Side-chain substitutions in a nanobody against a tRNA ligase B5 domain

The target is the B5 domain of the phenylalanine--tRNA ligase beta subunit from Pseudoalteromonas translucida.

Target sequence: PKVTEVRLRRSRLDRVIGHHIEDEKVTDILTRLGFNVKVENDSWSADVPSYRFDVRIEEDLIEEVARVYGYNSIPN

Starting nanobody, numbered sequentially rather than by an antibody scheme: QLQLVESGGGLVQAGGSLRLSCTASGSSWRMGWFRQGPGKEREFVAVIKGLTGRTYYVDSVKGRFTISRDNAKNTLYLQMNSLKSEDTAVYYCAALGSLFTDFDYWGKGTRVTVSS

Here is the predicted structure of the unmutated complex.
Amino acid sequence: PKVTEVRLRRSRLDRVIGHHIEDEKVTDILTRLGFNVKVENDSWSADVPSYRFDVRIEEDLIEEVARVYGYNSIPN
Amino acid sequence: QLQLVESGGGLVQAGGSLRLSCTASGSSWRMGWFRQGPGKEREFVAVIKGLTGRTYYVDSVKGRFTISRDNAKNTLYLQMNSLKSEDTAVYYCAALGSLFTDFDYWGKGTRVTVSS
């Protein structure tokens, strides 16, 4: 399947995570993961790198944010 | 360091089945299988995600291959059915190691040869 762009809605992210994450932090997470990110009114639009075979739908982006955000919230 | 050891490769006739295993020394958020056929570049085969268990496959193996994992044993599997000569390759297990990188850890591979 051809996946070039995946949209992440802020309301959906908040609902799934159960916690609001600052826009700047979400953008930073996605950018550091290698996505090209465009911030929109109520969402992010992410261009998925060709080497990410595991990211095709919104839920995949939510998982990445949750994985990185949850890990970053725990002291190392 | 995460260590990955593949097993289960071998010679099989077209139409047959094999099950590959990859034993990991610890858990990972994302694991997958890649393969490299004769004279070809390494290509993605399948991935399973540690949080959701969601799987993705390269189109050429959909319906024939199934990736799965046993978290209690830190073991990743690839069930390969209806094998074709085109599936002949060295199969590599791969795993995510760091927050912001892609697959960091790779096994040494296990050879699968499909005879006609």

All structures and binding outcomes here are computed predictions, not measurements.

1. V47K and L99V alter binder V47, which rests against target D54, and L99, which touches target Y71 and hydrogen-bonds through its backbone to target R67. Introduce both and what you get is a steep decline in predicted binding. The binder cannot be placed reliably, so contacts offer no explanation. The starting design remains the running best.

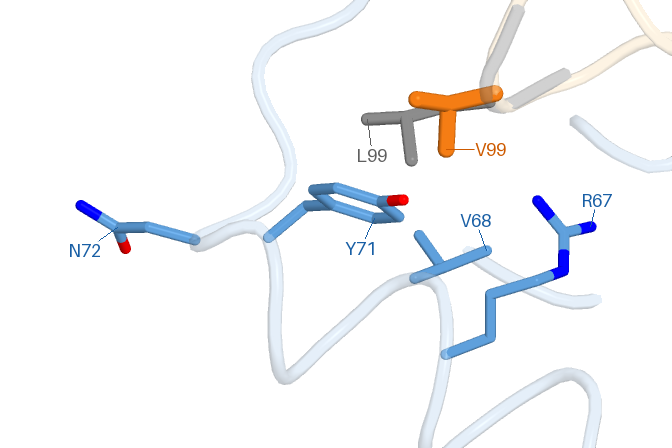
L99V beside target R67, V68, Y71 and N72, with the old side chain gray, the new one orange and target residues blue. Throughout, dashed lines are the polar contacts of just the one model drawn; the text goes by what most predictions agree on, which may be fewer bonds.

2. L96G and F100V shrink binder L96, which touches target R67, and F100, which lies against target R32, L33 and V68. With both, the binder is predicted to rank far below the running best. Neither new residue holds a steady contact, and the pose shifts. Lost hydrophobic bulk is a plausible cause.

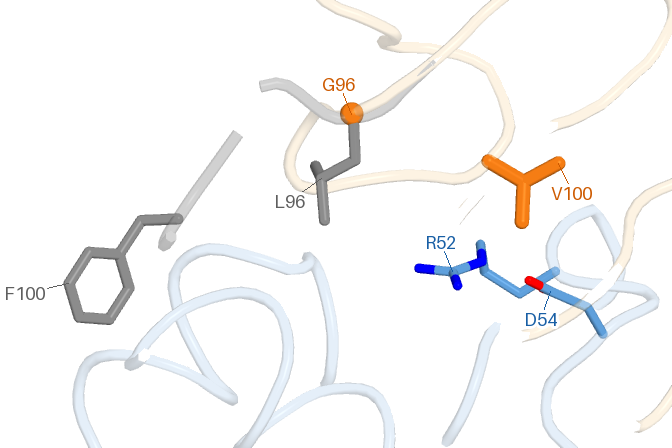
F100V and L96G with target R52 and D54, the old binder overlaid on the new pose.

3. D102K reverses the charge of a binder residue touching target Y51. In this variant, modelled recognition of the target is much poorer. K102 finds no lasting partner, and binder K49 loses its salt bridge to target D54. A positive charge may be unwelcome near target R52.

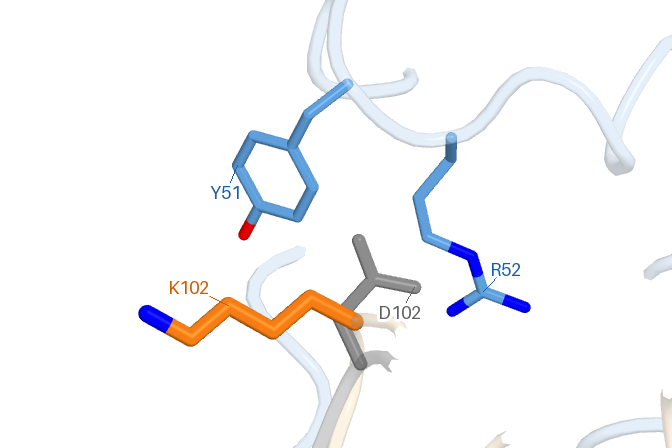
D102K beside target Y51 and R52.

4. K49R and F100V change binder K49, salt-bridged to target D54, D60 and E63, and the ring against target R32, L33 and V68. Against the target, this form is predicted to perform far worse than the running best. R49 keeps those bridges and adds target E64, but approaches the positive target R52. V100 makes only a backbone hydrogen bond to target R67. Either substitution could be responsible.

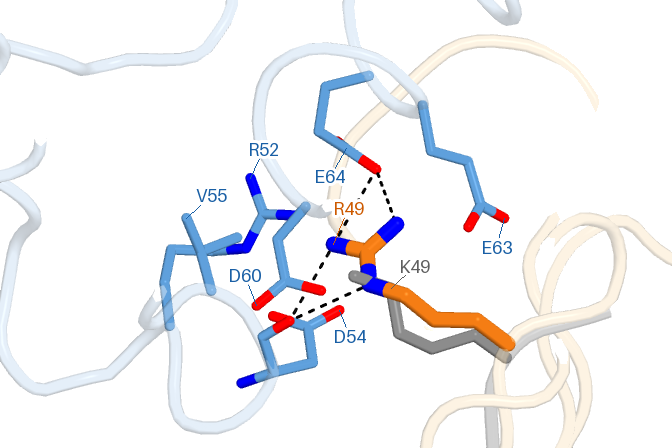
K49R among target R52, D54, D60, E63 and E64.

5. Y56F and F100W alter two binder rings. Y56 touches target D54, R56 and D60 and hydrogen-bonds to D60, while F100 covers target R32, L33 and V68. Introduce the pair and expected binding falls sharply. F56 retains only target D54, whereas W100 keeps its neighbours and adds target I29. The missing hydroxyl or the larger ring could be at fault.

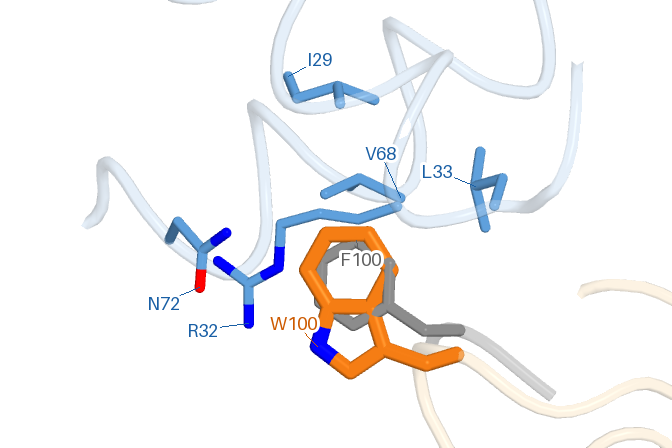
F100W beside target I29, R32, L33 and V68.

6. S98T and L99F enlarge binder S98, which grazes target R67, and L99, which contacts target R67 and Y71. With these substitutions, the binder likely ranks far below the running best in predicted binding. No dependable pose emerges, leaving the cause unclear.

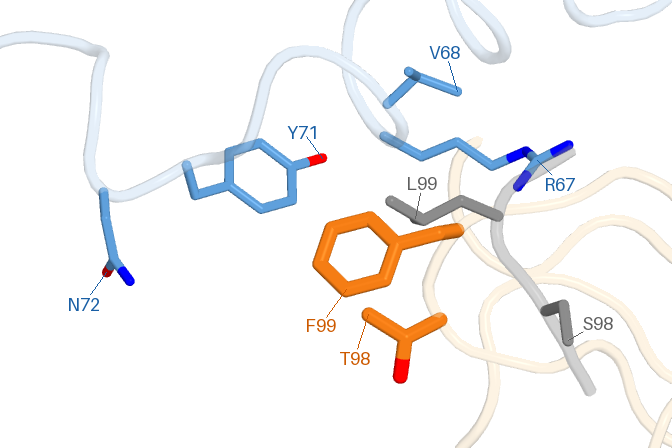
L99F and S98T near target R67, V68, Y71 and N72.

7. L96K and S98L replace binder residues that both touch target R67, S98 only faintly. In this variant, predicted recognition is much weaker. The binder's placement is uncertain, so repulsion between the new lysine and target R67 is only a conjecture.

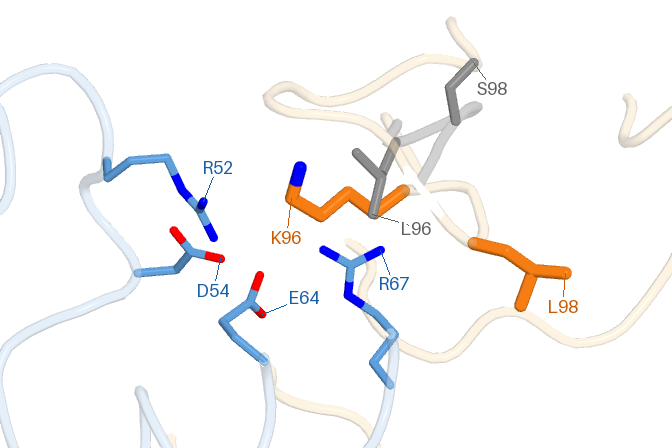
L96K and S98L near target R52, D54, E64 and R67.

8. R30Y removes a binder charge that bridges to target D54 and E64 while lying near target R52 and R67. This form is expected to perform far worse than the running best. Y30 offers only a hydrogen bond to target D54, probably a poor substitute for charge pairing.

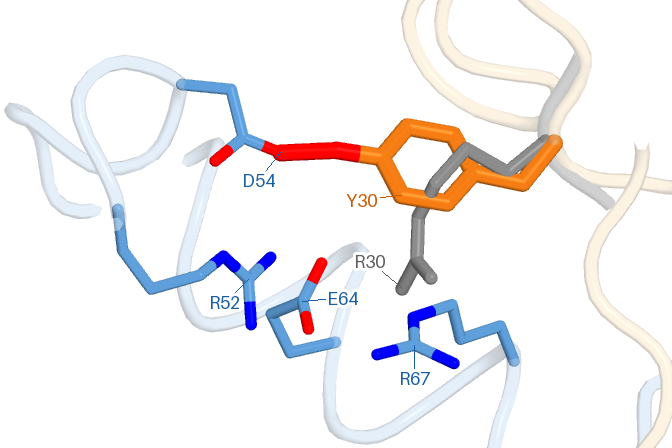
R30Y with target R52, D54, E64 and R67, the old binder overlaid on the new pose.

9. R54E and D102E change binder R54, which touches target I57 and bridges to target D60, and D102, which touches target Y51. Introduce them and what you get is a large drop in computed binding. No reliable pose results. Facing target D60 with another acid may be costly, though D102E could contribute.

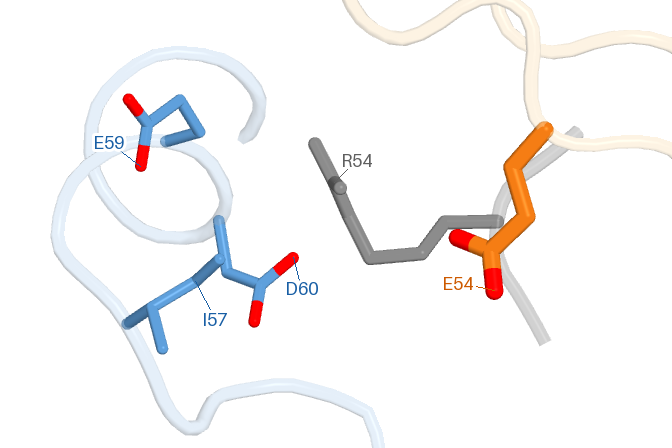
R54E beside target I57, E59 and D60.

10. F100V alone removes the binder ring from target R32, L33 and V68. With it, the binder is predicted to rank far below the running best. V100 has no stable contact, and binder T52 loses its hydrogen bonding to target E63. Valine seems too short for this patch, which could suffice to explain variants 2 and 4.

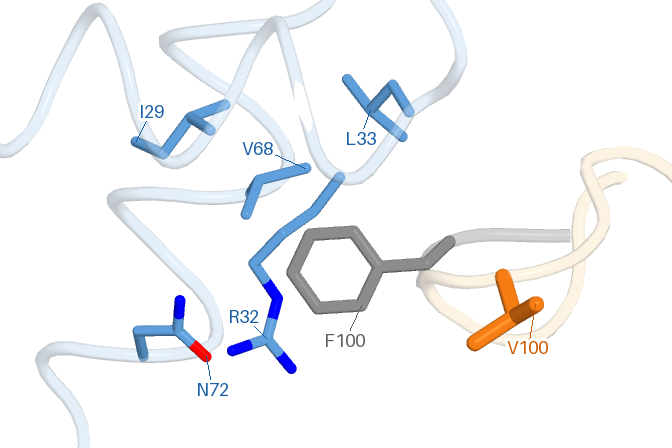
F100V beside target I29, R32, L33 and V68.

11. R30K keeps the charge at the binder position that bridges to target D54 and E64, near target R52 and R67. In the R30K variant, predicted recognition is better. K30 retains the D54 bridge, gives up E64 and no longer sits close to R67. Elsewhere, binder R54 gains a bridge to target E63, and binder L99 reaches target V68. Lysine may preserve the useful attraction with less repulsion. R30K is carried forward in the new running best.

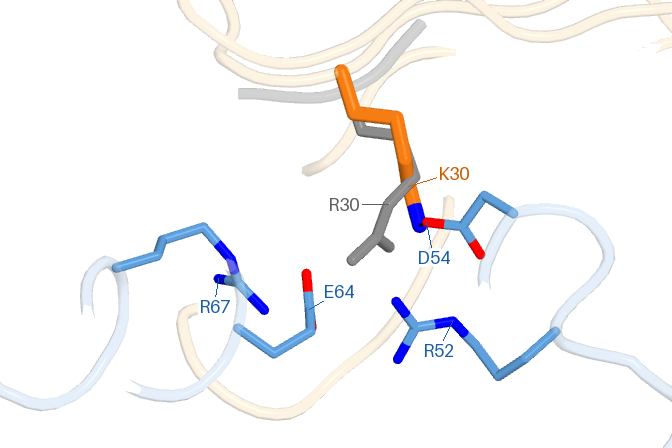
R30K among target R52, D54, E64 and R67.

12. K30Y and L99F replace binder K30, bridged to target D54, and L99, which contacts target R67 and V68. Against the target, this form performs far worse than the running best in the prediction. The pose shifts: Y30 hydrogen-bonds to target D54 and touches R67, while F99 meets target R32 and V68 but loses the backbone bond. As in variant 8, the missing charge probably matters.

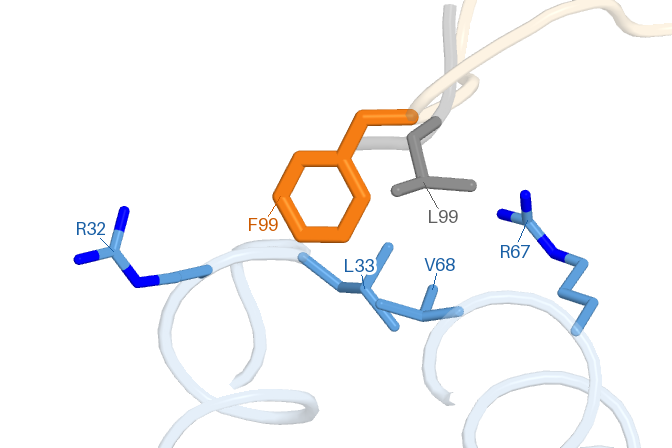
L99F beside target R32, L33, R67 and V68.

13. K49E reverses the charge of binder K49, which bridges to target D54 and D60 and hydrogen-bonds to the D54 backbone. Introduce it and predicted binding declines steeply. The complex cannot be modelled with confidence, but repulsion among acids is a likely explanation.

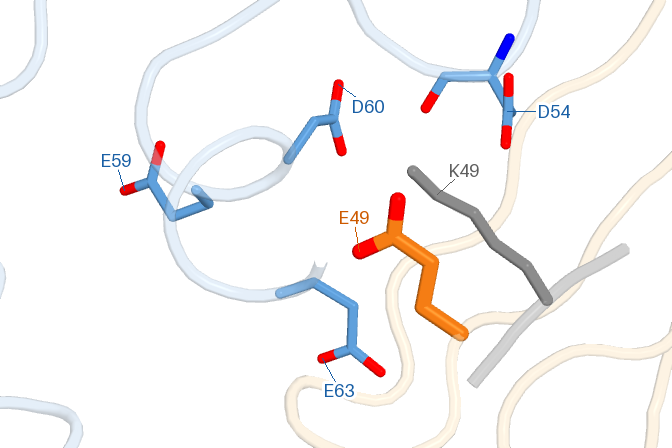
K49E near target D54, E59, D60 and E63.

14. F100Q puts an amide where the binder ring meets target R32, L33 and V68. With F100Q, the binder is expected to rank far below the running best. Q100 makes only a backbone hydrogen bond to target R67. A flexible polar chain apparently cannot replace the ring's broad nonpolar face.

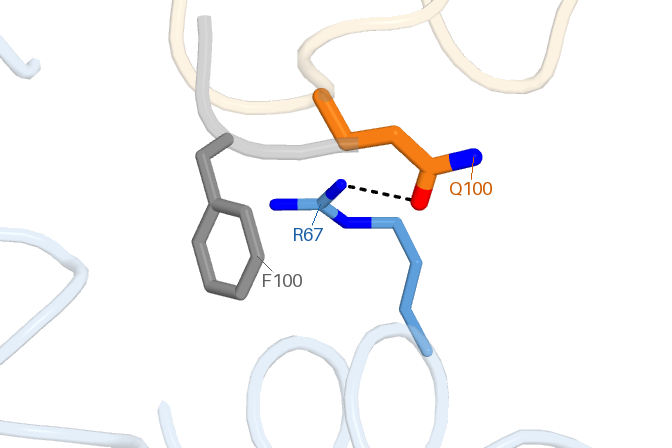
F100Q with target R67, the old binder overlaid on the new pose.

15. V47N makes a binder residue resting against target D54 polar. In this variant, computed recognition is much poorer. N47 keeps the contact and adds a hydrogen bond to D54, but binder R54 loses its bridge to target E63. The local contacts do not explain the drop; stripping water from the amide may cost more than the bond repays.

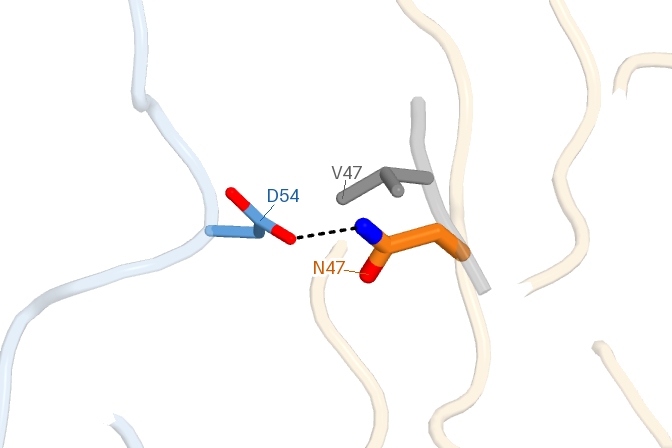
V47N beside target D54.

16. T52K and F100Y change binder T52, now only brushing target E63, and F100, against target R32, L33 and V68. This form is predicted to perform better than the running best. K52 forms a salt bridge with target E59, and Y100 preserves the ring's contacts. The added charge pair plausibly helps, although neither substitution is tested alone. Both join R30K in the running best.

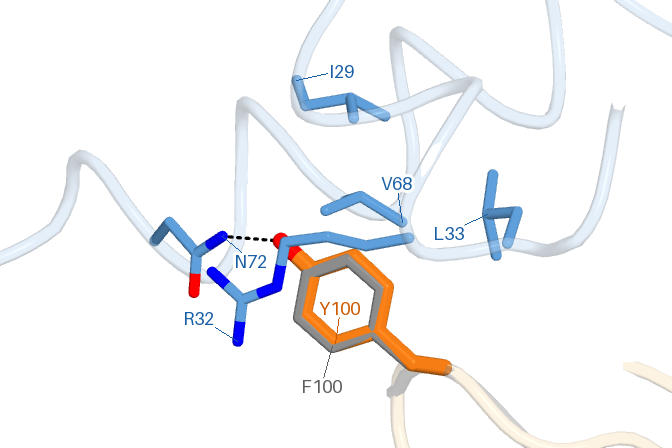
F100Y beside target I29, R32, L33 and V68.

17. R54S and Y100G shorten binder R54, now bridged to target E59, D60 and E63, and Y100, against target R32, L33 and V68. Introduce both and what you get is a large loss of predicted binding. S54 only hydrogen-bonds to target E63, and G100 scarcely reaches target L33 and R67. Lost charge pairing and lost packing may both contribute.

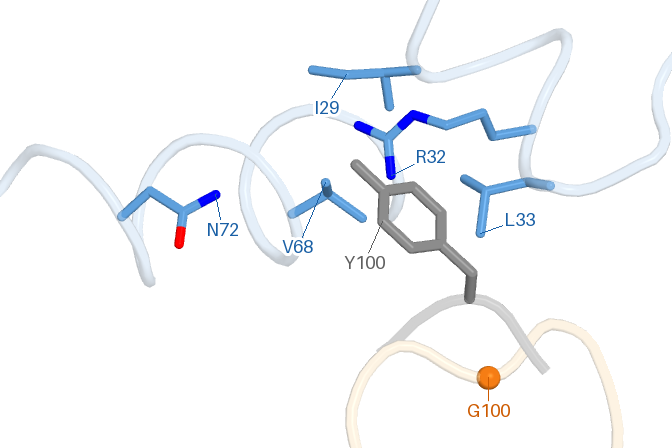
Y100G beside target I29, R32, L33 and V68.

18. K49Y and Y100F replace the binder lysine bridged to target D54 and D60 and restore phenylalanine against target R32, L33 and V68. With the pair, the binder is predicted to rank far below the running best. Y49 touches target D54 and E63 and hydrogen-bonds to D60, but forms no salt bridges. F100 keeps the ring's contacts, making the lost charge the likelier cause.

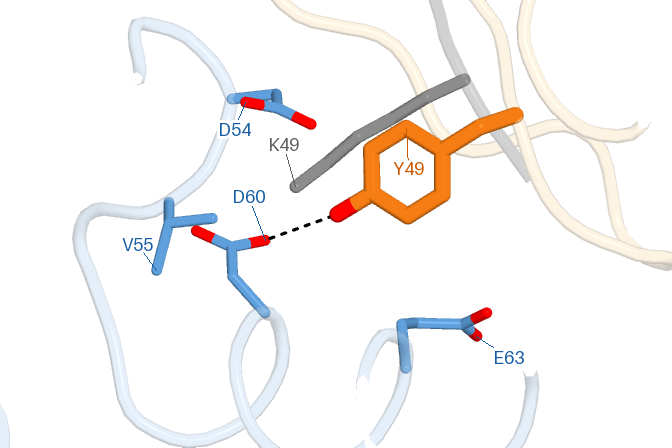
K49Y among target D54, V55, D60 and E63.

The best design overall is variant 16, which carries R30K, T52K and F100Y. Its interface is modelled with confidence, and it is predicted to bind far better than the starting nanobody.

Final sequence: QLQLVESGGGLVQAGGSLRLSCTASGSSWKMGWFRQGPGKEREFVAVIKGLKGRTYYVDSVKGRFTISRDNAKNTLYLQMNSLKSEDTAVYYCAALGSLYTDFDYWGKGTRVTVSS

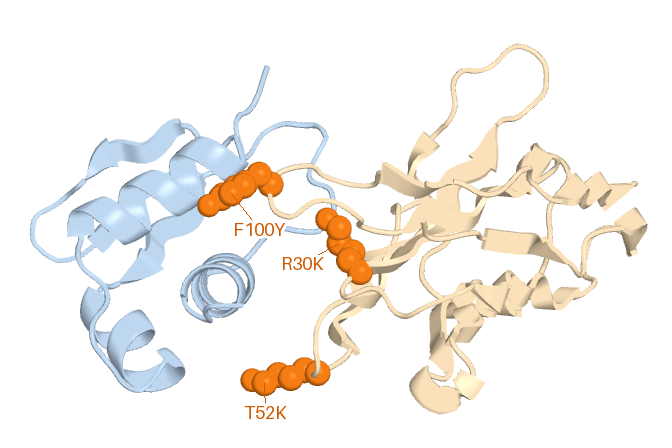
The final complex, with the target pale blue, the binder pale orange and the side chains changed from the start as orange spheres.

The predictions favor positive binder side chains facing the target's acidic D54, E59, D60 and E63. Binder K30, K49, K52 and R54 supply them. At position 30, close to target arginines, lysine is preferred to arginine, and tyrosine fares much worse. At position 49, an acid is strongly disfavored.

They also favor phenylalanine or tyrosine at binder position 100, covering target R32, L33 and V68, where valine and glutamine lose the packing. Binder Y56, L96 and L99 add supporting contacts that seem worth keeping, though each is changed only alongside another substitution.

Finally, the predictions argue against asparagine at binder position 47 and lysine at 102. An extra hydrogen bond is no guarantee of improvement, and added positive charge appears most useful where a target acid is within reach.